The surface this nanobody covers is a mostly helical patch on a probable chorismate pyruvate-lyase from Piscirickettsiaceae, where exposed hydrophobic side chains lie among charged ones. Every structure and binding effect described here comes from computation, and nothing has been measured.

The target: MPDLTVQSLRQTLAQASWQPERLIQRVAPPDSLRPWLIDRGSLTQNLRRLCPNLSVAVMDEGEQRPTRQEARALQRAPMRRCWVRTVRLHCHGQTWVYARTVIPDLGPGNPWYSLKQLGNQPLGEVLFNTPNLIRSDFQLARVHSNAFARQSLFSNAGTPLLLTEVLTDTLAARL

The starting nanobody: EVQLVESGGGVVQPGGSLRLSCVASRILKDYVFRAWYRQTPGNQRDWLATIMPKKAWYYADSVKGRFTVSRDNAKNTVYLQMNSLRPEDTALYYCRDVGQGYWGQGTLVTVSS

Predicted structure:
Amino acid sequence: MPDLTVQSLRQTLAQASWQPERLIQRVAPPDSLRPWLIDRGSLTQNLRRLCPNLSVAVMDEGEQRPTRQEARALQRAPMRRCWVRTVRLHCHGQTWVYARTVIPDLGPGNPWYSLKQLGNQPLGEVLFNTPNLIRSDFQLARVHSNAFARQSLFSNAGTPLLLTEVLTDTLAARL
Amino acid sequence: EVQLVESGGGVVQPGGSLRLSCVASRILKDYVFRAWYRQTPGNQRDWLATIMPKKAWYYADSVKGRFTVSRDNAKNTVYLQMNSLRPEDTALYYCRDVGQGYWGQGTLVTVSS
Repeated sequence: MPDLTVQSLRQTLAQASWQPERLIQRVAPPDSLRPWLIDRGSLTQNLRRLCPNLSVAVMDEGEQRPTRQEARALQRAPMRRCWVRTVRLHCHGQTWVYARTVIPDLGPGNPWYSLKQLGNQPLGEVLFNTPNLIRSDFQLARVHSNAFARQSLFSNAGTPLLLTEVLTDTLAARL
Repeated sequence: EVQLVESGGGVVQPGGSLRLSCVASRILKDYVFRAWYRQTPGNQRDWLATIMPKKAWYYADSVKGRFTVSRDNAKNTVYLQMNSLRPEDTALYYCRDVGQGYWGQGTLVTVSS
């Protein structure tokens, strides 16, 4: 798949046919990729074990409108602006994952507020150190012939964070 | 470098059980990513199960409920416990280290009366 921009990633995810995790056969990923799409642990931590030099590039972050699908997943009114962070994870110059994080109402009283200061630090490594973290079942989609996305909602004290991760065809071929 | 050696294959009747072992020649830094596959003649290897970190185990639908993976870190060994075996489970069974991509040589399982 060609490299995605922030806007083309947003549009790809907005146009995707999302399926609940239990219907993974409709998404039809390669069998060996299935564990990586549904594992509840940190994808970033797992990938760093495969590639110790795995790096994060921040593509964009700031207040932006979520997609309609993201707003629905967050149970928020459409068109309300959210904090959106988009990153690439790469191993030796090859993009393995695109990650898009959407957080409504990210101000000083929000338990996710410290994530504004994340810099190039991978979100997954910080997120999974949160006590009493709750993660929803995944929504899954095929976003390219051999590239797949997973989406889940994290909750901290009732406050949501939506994470969407695209596992590229480059990563899928490695697995 | 690293060698993976499968053992425990053999001949068993339908409904029987076998326990396969996969021993690594040394502890791997990414040892938590171990997978089992099987292959029948003329076909590609079929994925069966993957061990992920923090006791997360994933199974193909065809073996879920009948096969169980486990590991013994002290022995550098992962196991595939196979119960309620069927003739269609007859295959060469492989262990794979996903981190480095290494394969074992395979161990043959035959399920026949």

Numbering runs straight along each chain, without an antibody scheme. On the target, the patch stretches from D31 to L50 and takes in R174 and L175 at the C-terminus. All swaps are in the binder, and each design is compared with the parent, meaning the best design so far.

We begin in CDR2 with T50->N, where the threonine rests against the target's P35. Predicted binding is sharply reduced, and no reliable pose emerges. Asparagine is more polar and lacks threonine's methyl group, so it may be a poor neighbor for a proline ring. The parent stays.

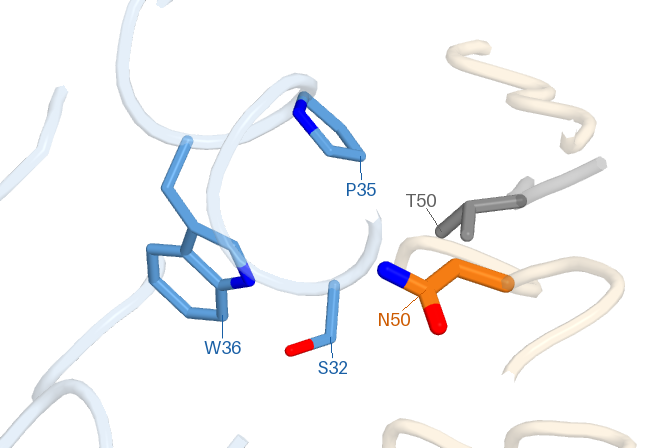
T50->N beside target S32, P35 and W36, with the old side chain gray, the new one orange and target residues blue. Dashes in these pictures mark polar contacts in a single prediction; some don't hold up in repeat predictions, and the text doesn't count them.

Next comes T50->E/Y58->F/R96->K. Besides T50 at the target's P35, this involves Y58 in CDR2, which lies against target P35, I38 and D39 and hydrogen-bonds to D39, and R96 in CDR3, which hydrogen-bonds to the backbone of target L175. The combination is computed to be strongly unfavorable and is dropped. With no dependable pose, we can suspect the charge beside the proline, the missing hydroxyl or the lost guanidinium, but cannot separate them.

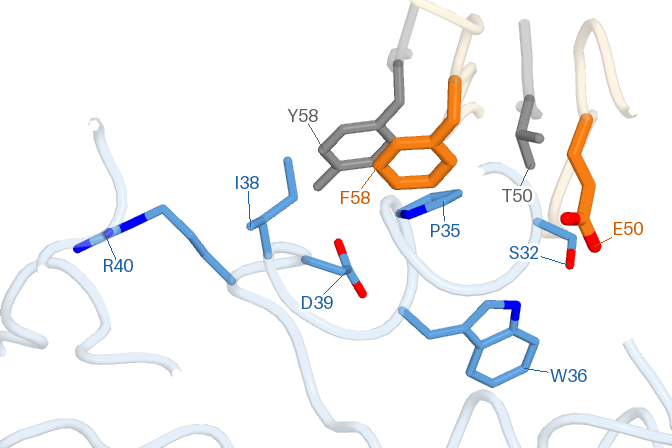
T50->E and Y58->F near target P35, I38 and D39.

In CDR1, F33->I replaces a ring that touches the target's W36, N46, R49 and L50. Predicted binding is improved, and this becomes the parent. Isoleucine keeps only W36 and N46, but binder Y31 now reaches target R49, and binder R96 hydrogen-bonds to the backbone of target R174, despite their like charges. The smaller side chain may let the neighboring loops settle differently.

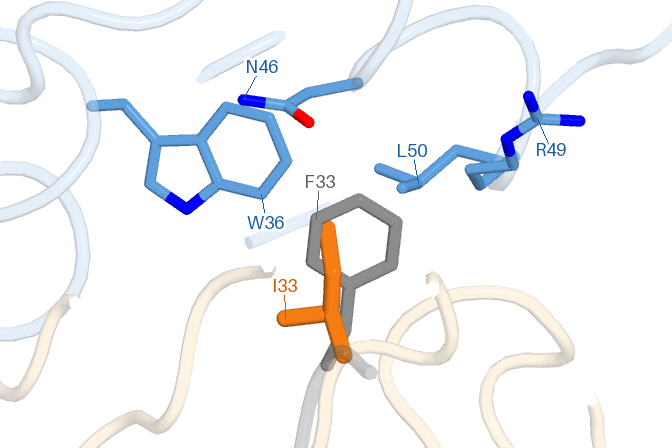
F33->I among target W36, N46, R49 and L50.

Y59->F takes the hydroxyl from a CDR2 residue with no lasting target contact. Predicted binding is essentially unchanged, so we keep the parent. The phenylalanine also stays off the target, and although binder M52 loses touch with target D39, that seems to cost little.

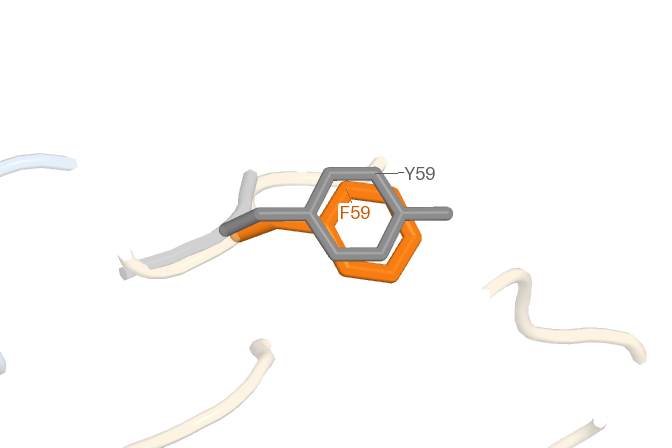
Y59->F, with no target residue near enough to draw.

One position back, Y58->L replaces the tyrosine that covers target P35 and I38 and hydrogen-bonds to D39. The swap is computed to be highly unfavorable, and Y58 stays. The model cannot place this binder with confidence, perhaps because leucine offers neither a flat ring nor a hydrogen-bond donor.

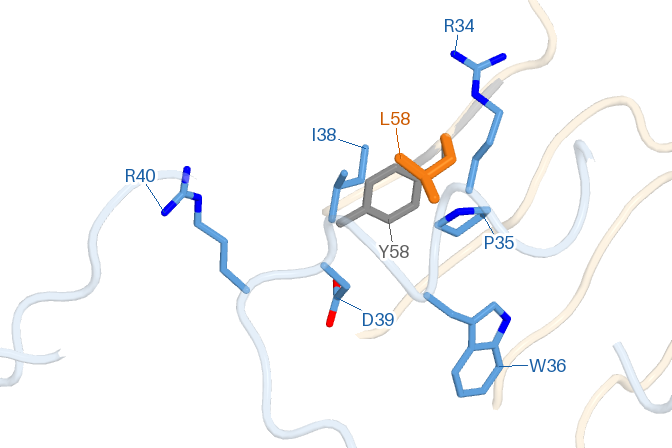
Y58->L laid onto the earlier design's pose, near target P35, I38 and D39.

Now consider V32->D/M52->F/A56->R. In the parent, V32 of CDR1 has no consistent target contact. In CDR2, M52 lies across target P35, W36 and D39, and A56 just grazes D39. Predicted binding is greatly improved, and all three swaps carry forward. F52 keeps the methionine's partners and adds target N46, R56 forms a salt bridge with target D39, and binder D32 makes no steady contact. Broader packing and the charge pair are plausible reasons, though this design cannot divide the credit.

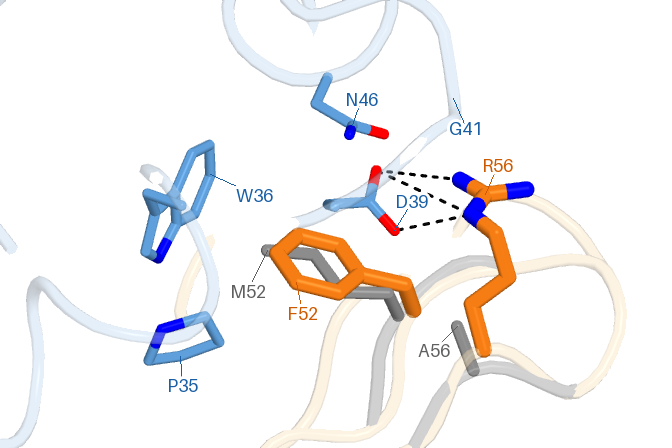
M52->F and A56->R with target P35, W36, D39, G41 and N46.

Y58->W puts a larger ring in place of the tyrosine at target P35, I38 and D39. We see a large reduction in predicted binding, and the parent stands. Tryptophan touches the same residues and still hydrogen-bonds to D39, so the contacts do not explain the loss. With leucine also disfavored, the site may need tyrosine's particular size and shape.

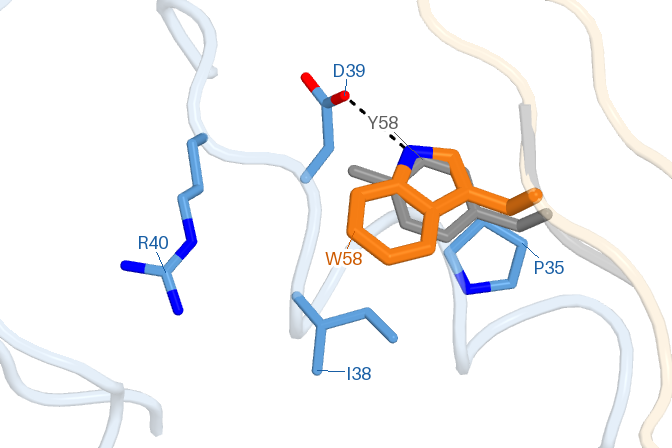
Y58->W beside target P35, I38, D39 and R40.

Back in CDR1, Y31->E changes a residue that leans on the target's R49. This swap is computed to be favorable and gives us a new parent. Glutamate preserves the contact and adds a salt bridge, so the exposed arginine probably prefers an opposite charge to an aromatic neighbor.

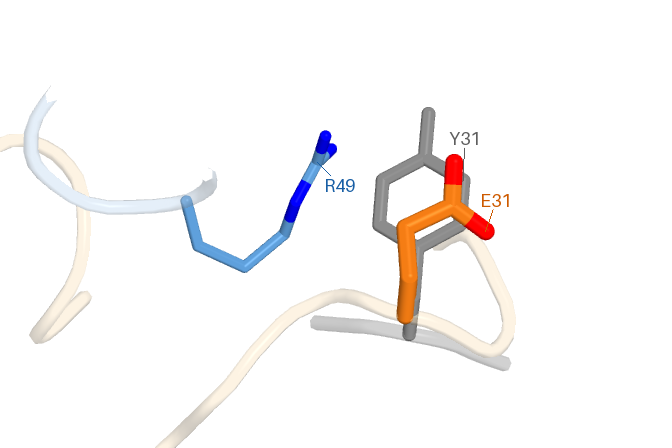
Y31->E next to target R49.

In CDR3, G99->I adds a side chain where glycine hydrogen-bonds through its backbone to target R174. Predicted binding is much reduced, so the swap is set aside. Isoleucine keeps that bond and reaches target R49 and L50, but binder I33 loses a contact it makes with R49 in this parent, and binder R96 loses its bond to the R174 backbone. The added bulk appears to displace its neighbors.

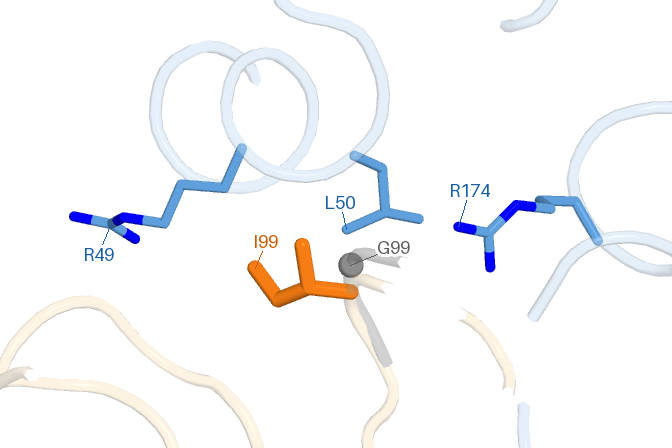
G99->I near target R49, L50 and R174.

G99->L puts a differently branched side chain on that same glycine, whose backbone holds target R174. It is computed to be strongly unfavorable, and the glycine remains. Leucine also reaches target R49 and L50, with the same losses at binder I33 and R96. In addition, its own backbone bond disappears and binder F52 leaves target N46. Both results suggest there is little room here, or that the loop needs glycine's backbone freedom.

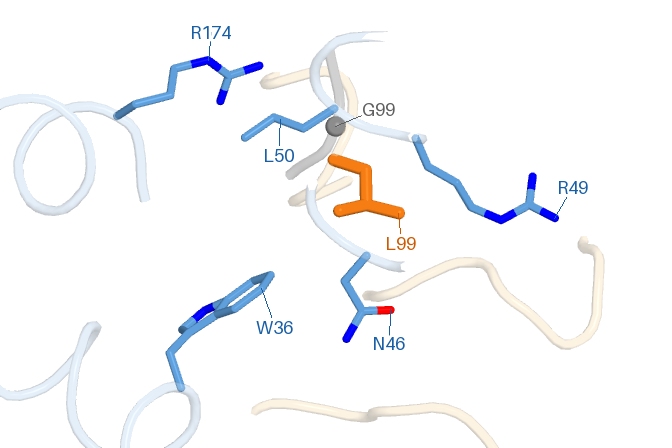
G99->L among target W36, N46, R49, L50 and R174.

With F52->I, we replace the ring spanning the target's P35, W36, D39 and N46. Predicted binding is markedly reduced, and the parent is retained. Isoleucine holds P35 and D39 but misses W36 and N46, so it is probably too short to bridge the patch.

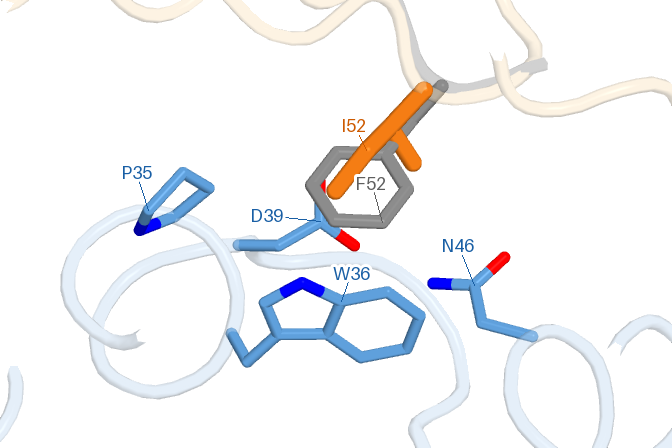
F52->I facing target P35, W36, D39 and N46.

Q100->T shortens a CDR3 residue that only brushes target R49 and R174. The design leaves predicted binding about the same and is not adopted. Threonine has just a glancing contact with R174, consistent with a position on the fringe of the interface.

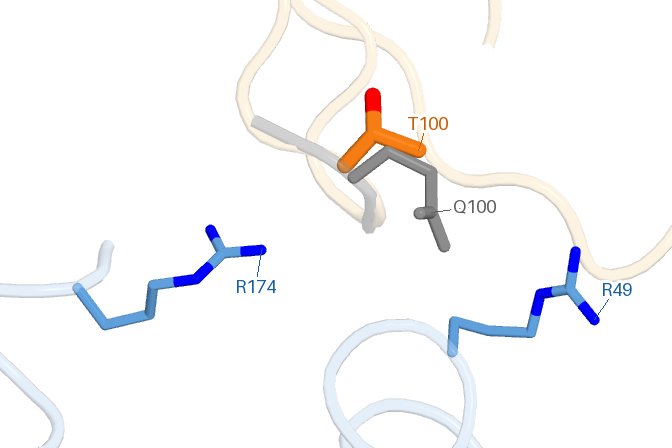
Q100->T near target R49 and R174.

F52->Q sets a polar amide where the ring meets target P35, W36, D39 and N46. The computed effect is very unfavorable, and F52 stays. No convincing pose is found, and a likely reason is that glutamine makes a poor cover for proline and tryptophan.

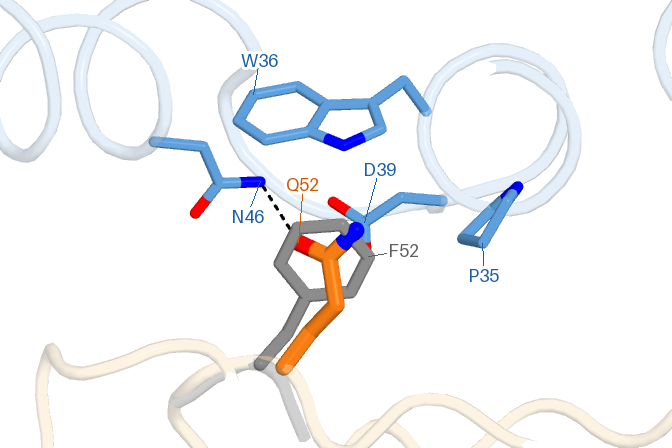
F52->Q beside target P35, W36, D39 and N46.

F52->L offers those same target residues, P35, W36, D39 and N46, an aliphatic side chain in place of the ring. Predicted binding is reduced, though less severely than with isoleucine, and we keep the parent. Leucine retains W36 and D39 while losing P35 and N46. Holding the tryptophan may soften the loss, but neither isomer matches the ring's reach.

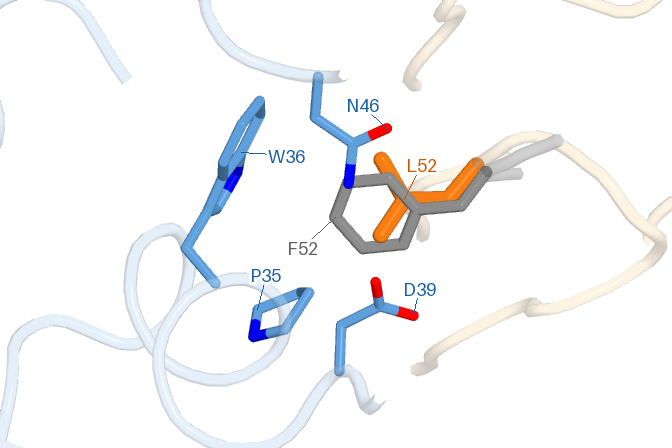
F52->L with target P35, W36, D39 and N46.

V98->W enlarges a CDR3 residue whose backbone hydrogen-bonds to target R174. Predicted binding is effectively unchanged, so valine stays. Tryptophan nestles against target W36, L50 and L175 and bonds to the R174 backbone, while binder G99 loses its bond to R174. The gain and the loss may simply cancel.

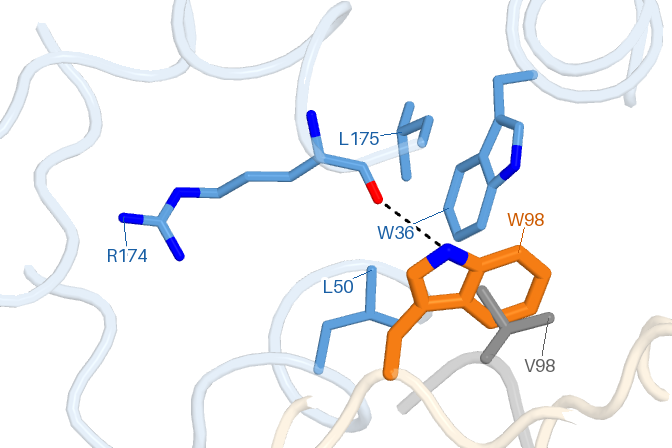
V98->W among target W36, L50, R174 and L175.

In D32->V/F52->Y/G101->L, the binder's D32 skims target R49, F52 covers target P35, W36, D39 and N46, and G101 in CDR3 lightly touches target R174. Together the swaps are computed to be heavily unfavorable, and none is kept. There is no trustworthy pose to inspect. The lost negative charge, the added hydroxyl or the bulk in CDR3 could each be responsible.

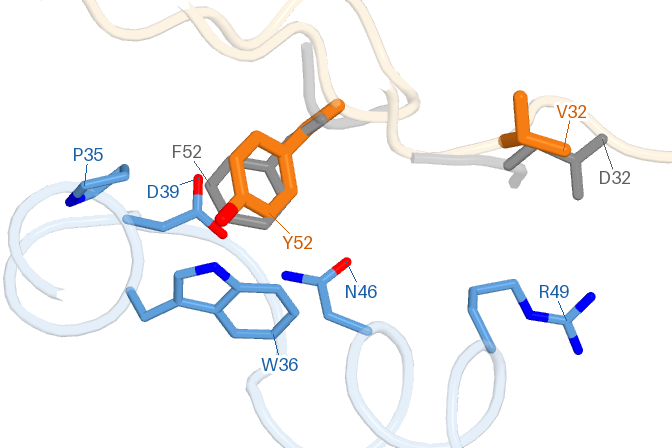
F52->Y and D32->V laid onto the earlier design's pose, near target P35, W36, D39, N46 and R49.

The best design overall therefore carries Y31->E/V32->D/F33->I/M52->F/A56->R. Its interface is modelled with confidence, and its predicted binding is greatly improved over the start.

Its sequence: EVQLVESGGGVVQPGGSLRLSCVASRILKDEDIRAWYRQTPGNQRDWLATIFPKKRWYYADSVKGRFTVSRDNAKNTVYLQMNSLRPEDTALYYCRDVGQGYWGQGTLVTVSS

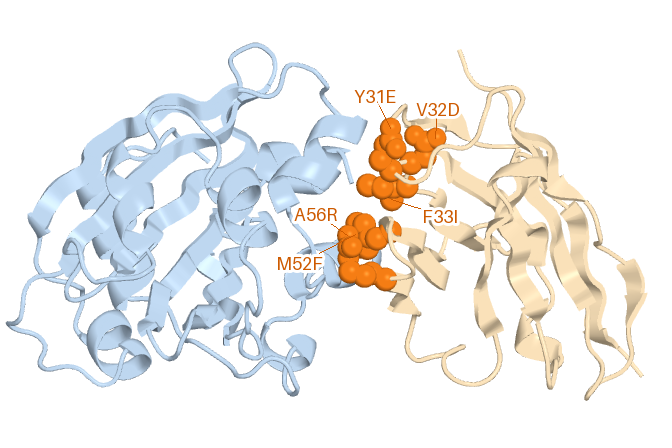
The whole final complex, with the target pale blue, the binder pale orange and side chains that differ from the start as orange spheres.

So what does this target want? The predictions favor a largely hydrophobic cover for its P35, W36 and I38, supplied by the binder's T50, phenylalanine at 52 and tyrosine at 58, with isoleucine preferred over phenylalanine at 33. Framework W47 also lies against P35, though it is never varied. Around that core they favor complementary charges: binder E31 for target R49, and binder R56, introduced only in combination, for target D39. The untested binder D61 pairs with target R34. In CDR3, binder R96, V98 and G99 hold target R174 through hydrogen bonds involving backbone atoms.

The predictions argue against asparagine at binder position 50, leucine or tryptophan at 58, branched aliphatic side chains or glutamine at 52, and bulk at 99, while the swaps tried at 59, 98 and 100 make little difference. Above all, they favor side chains that fit without disturbing their neighbors over those that merely touch more of the target.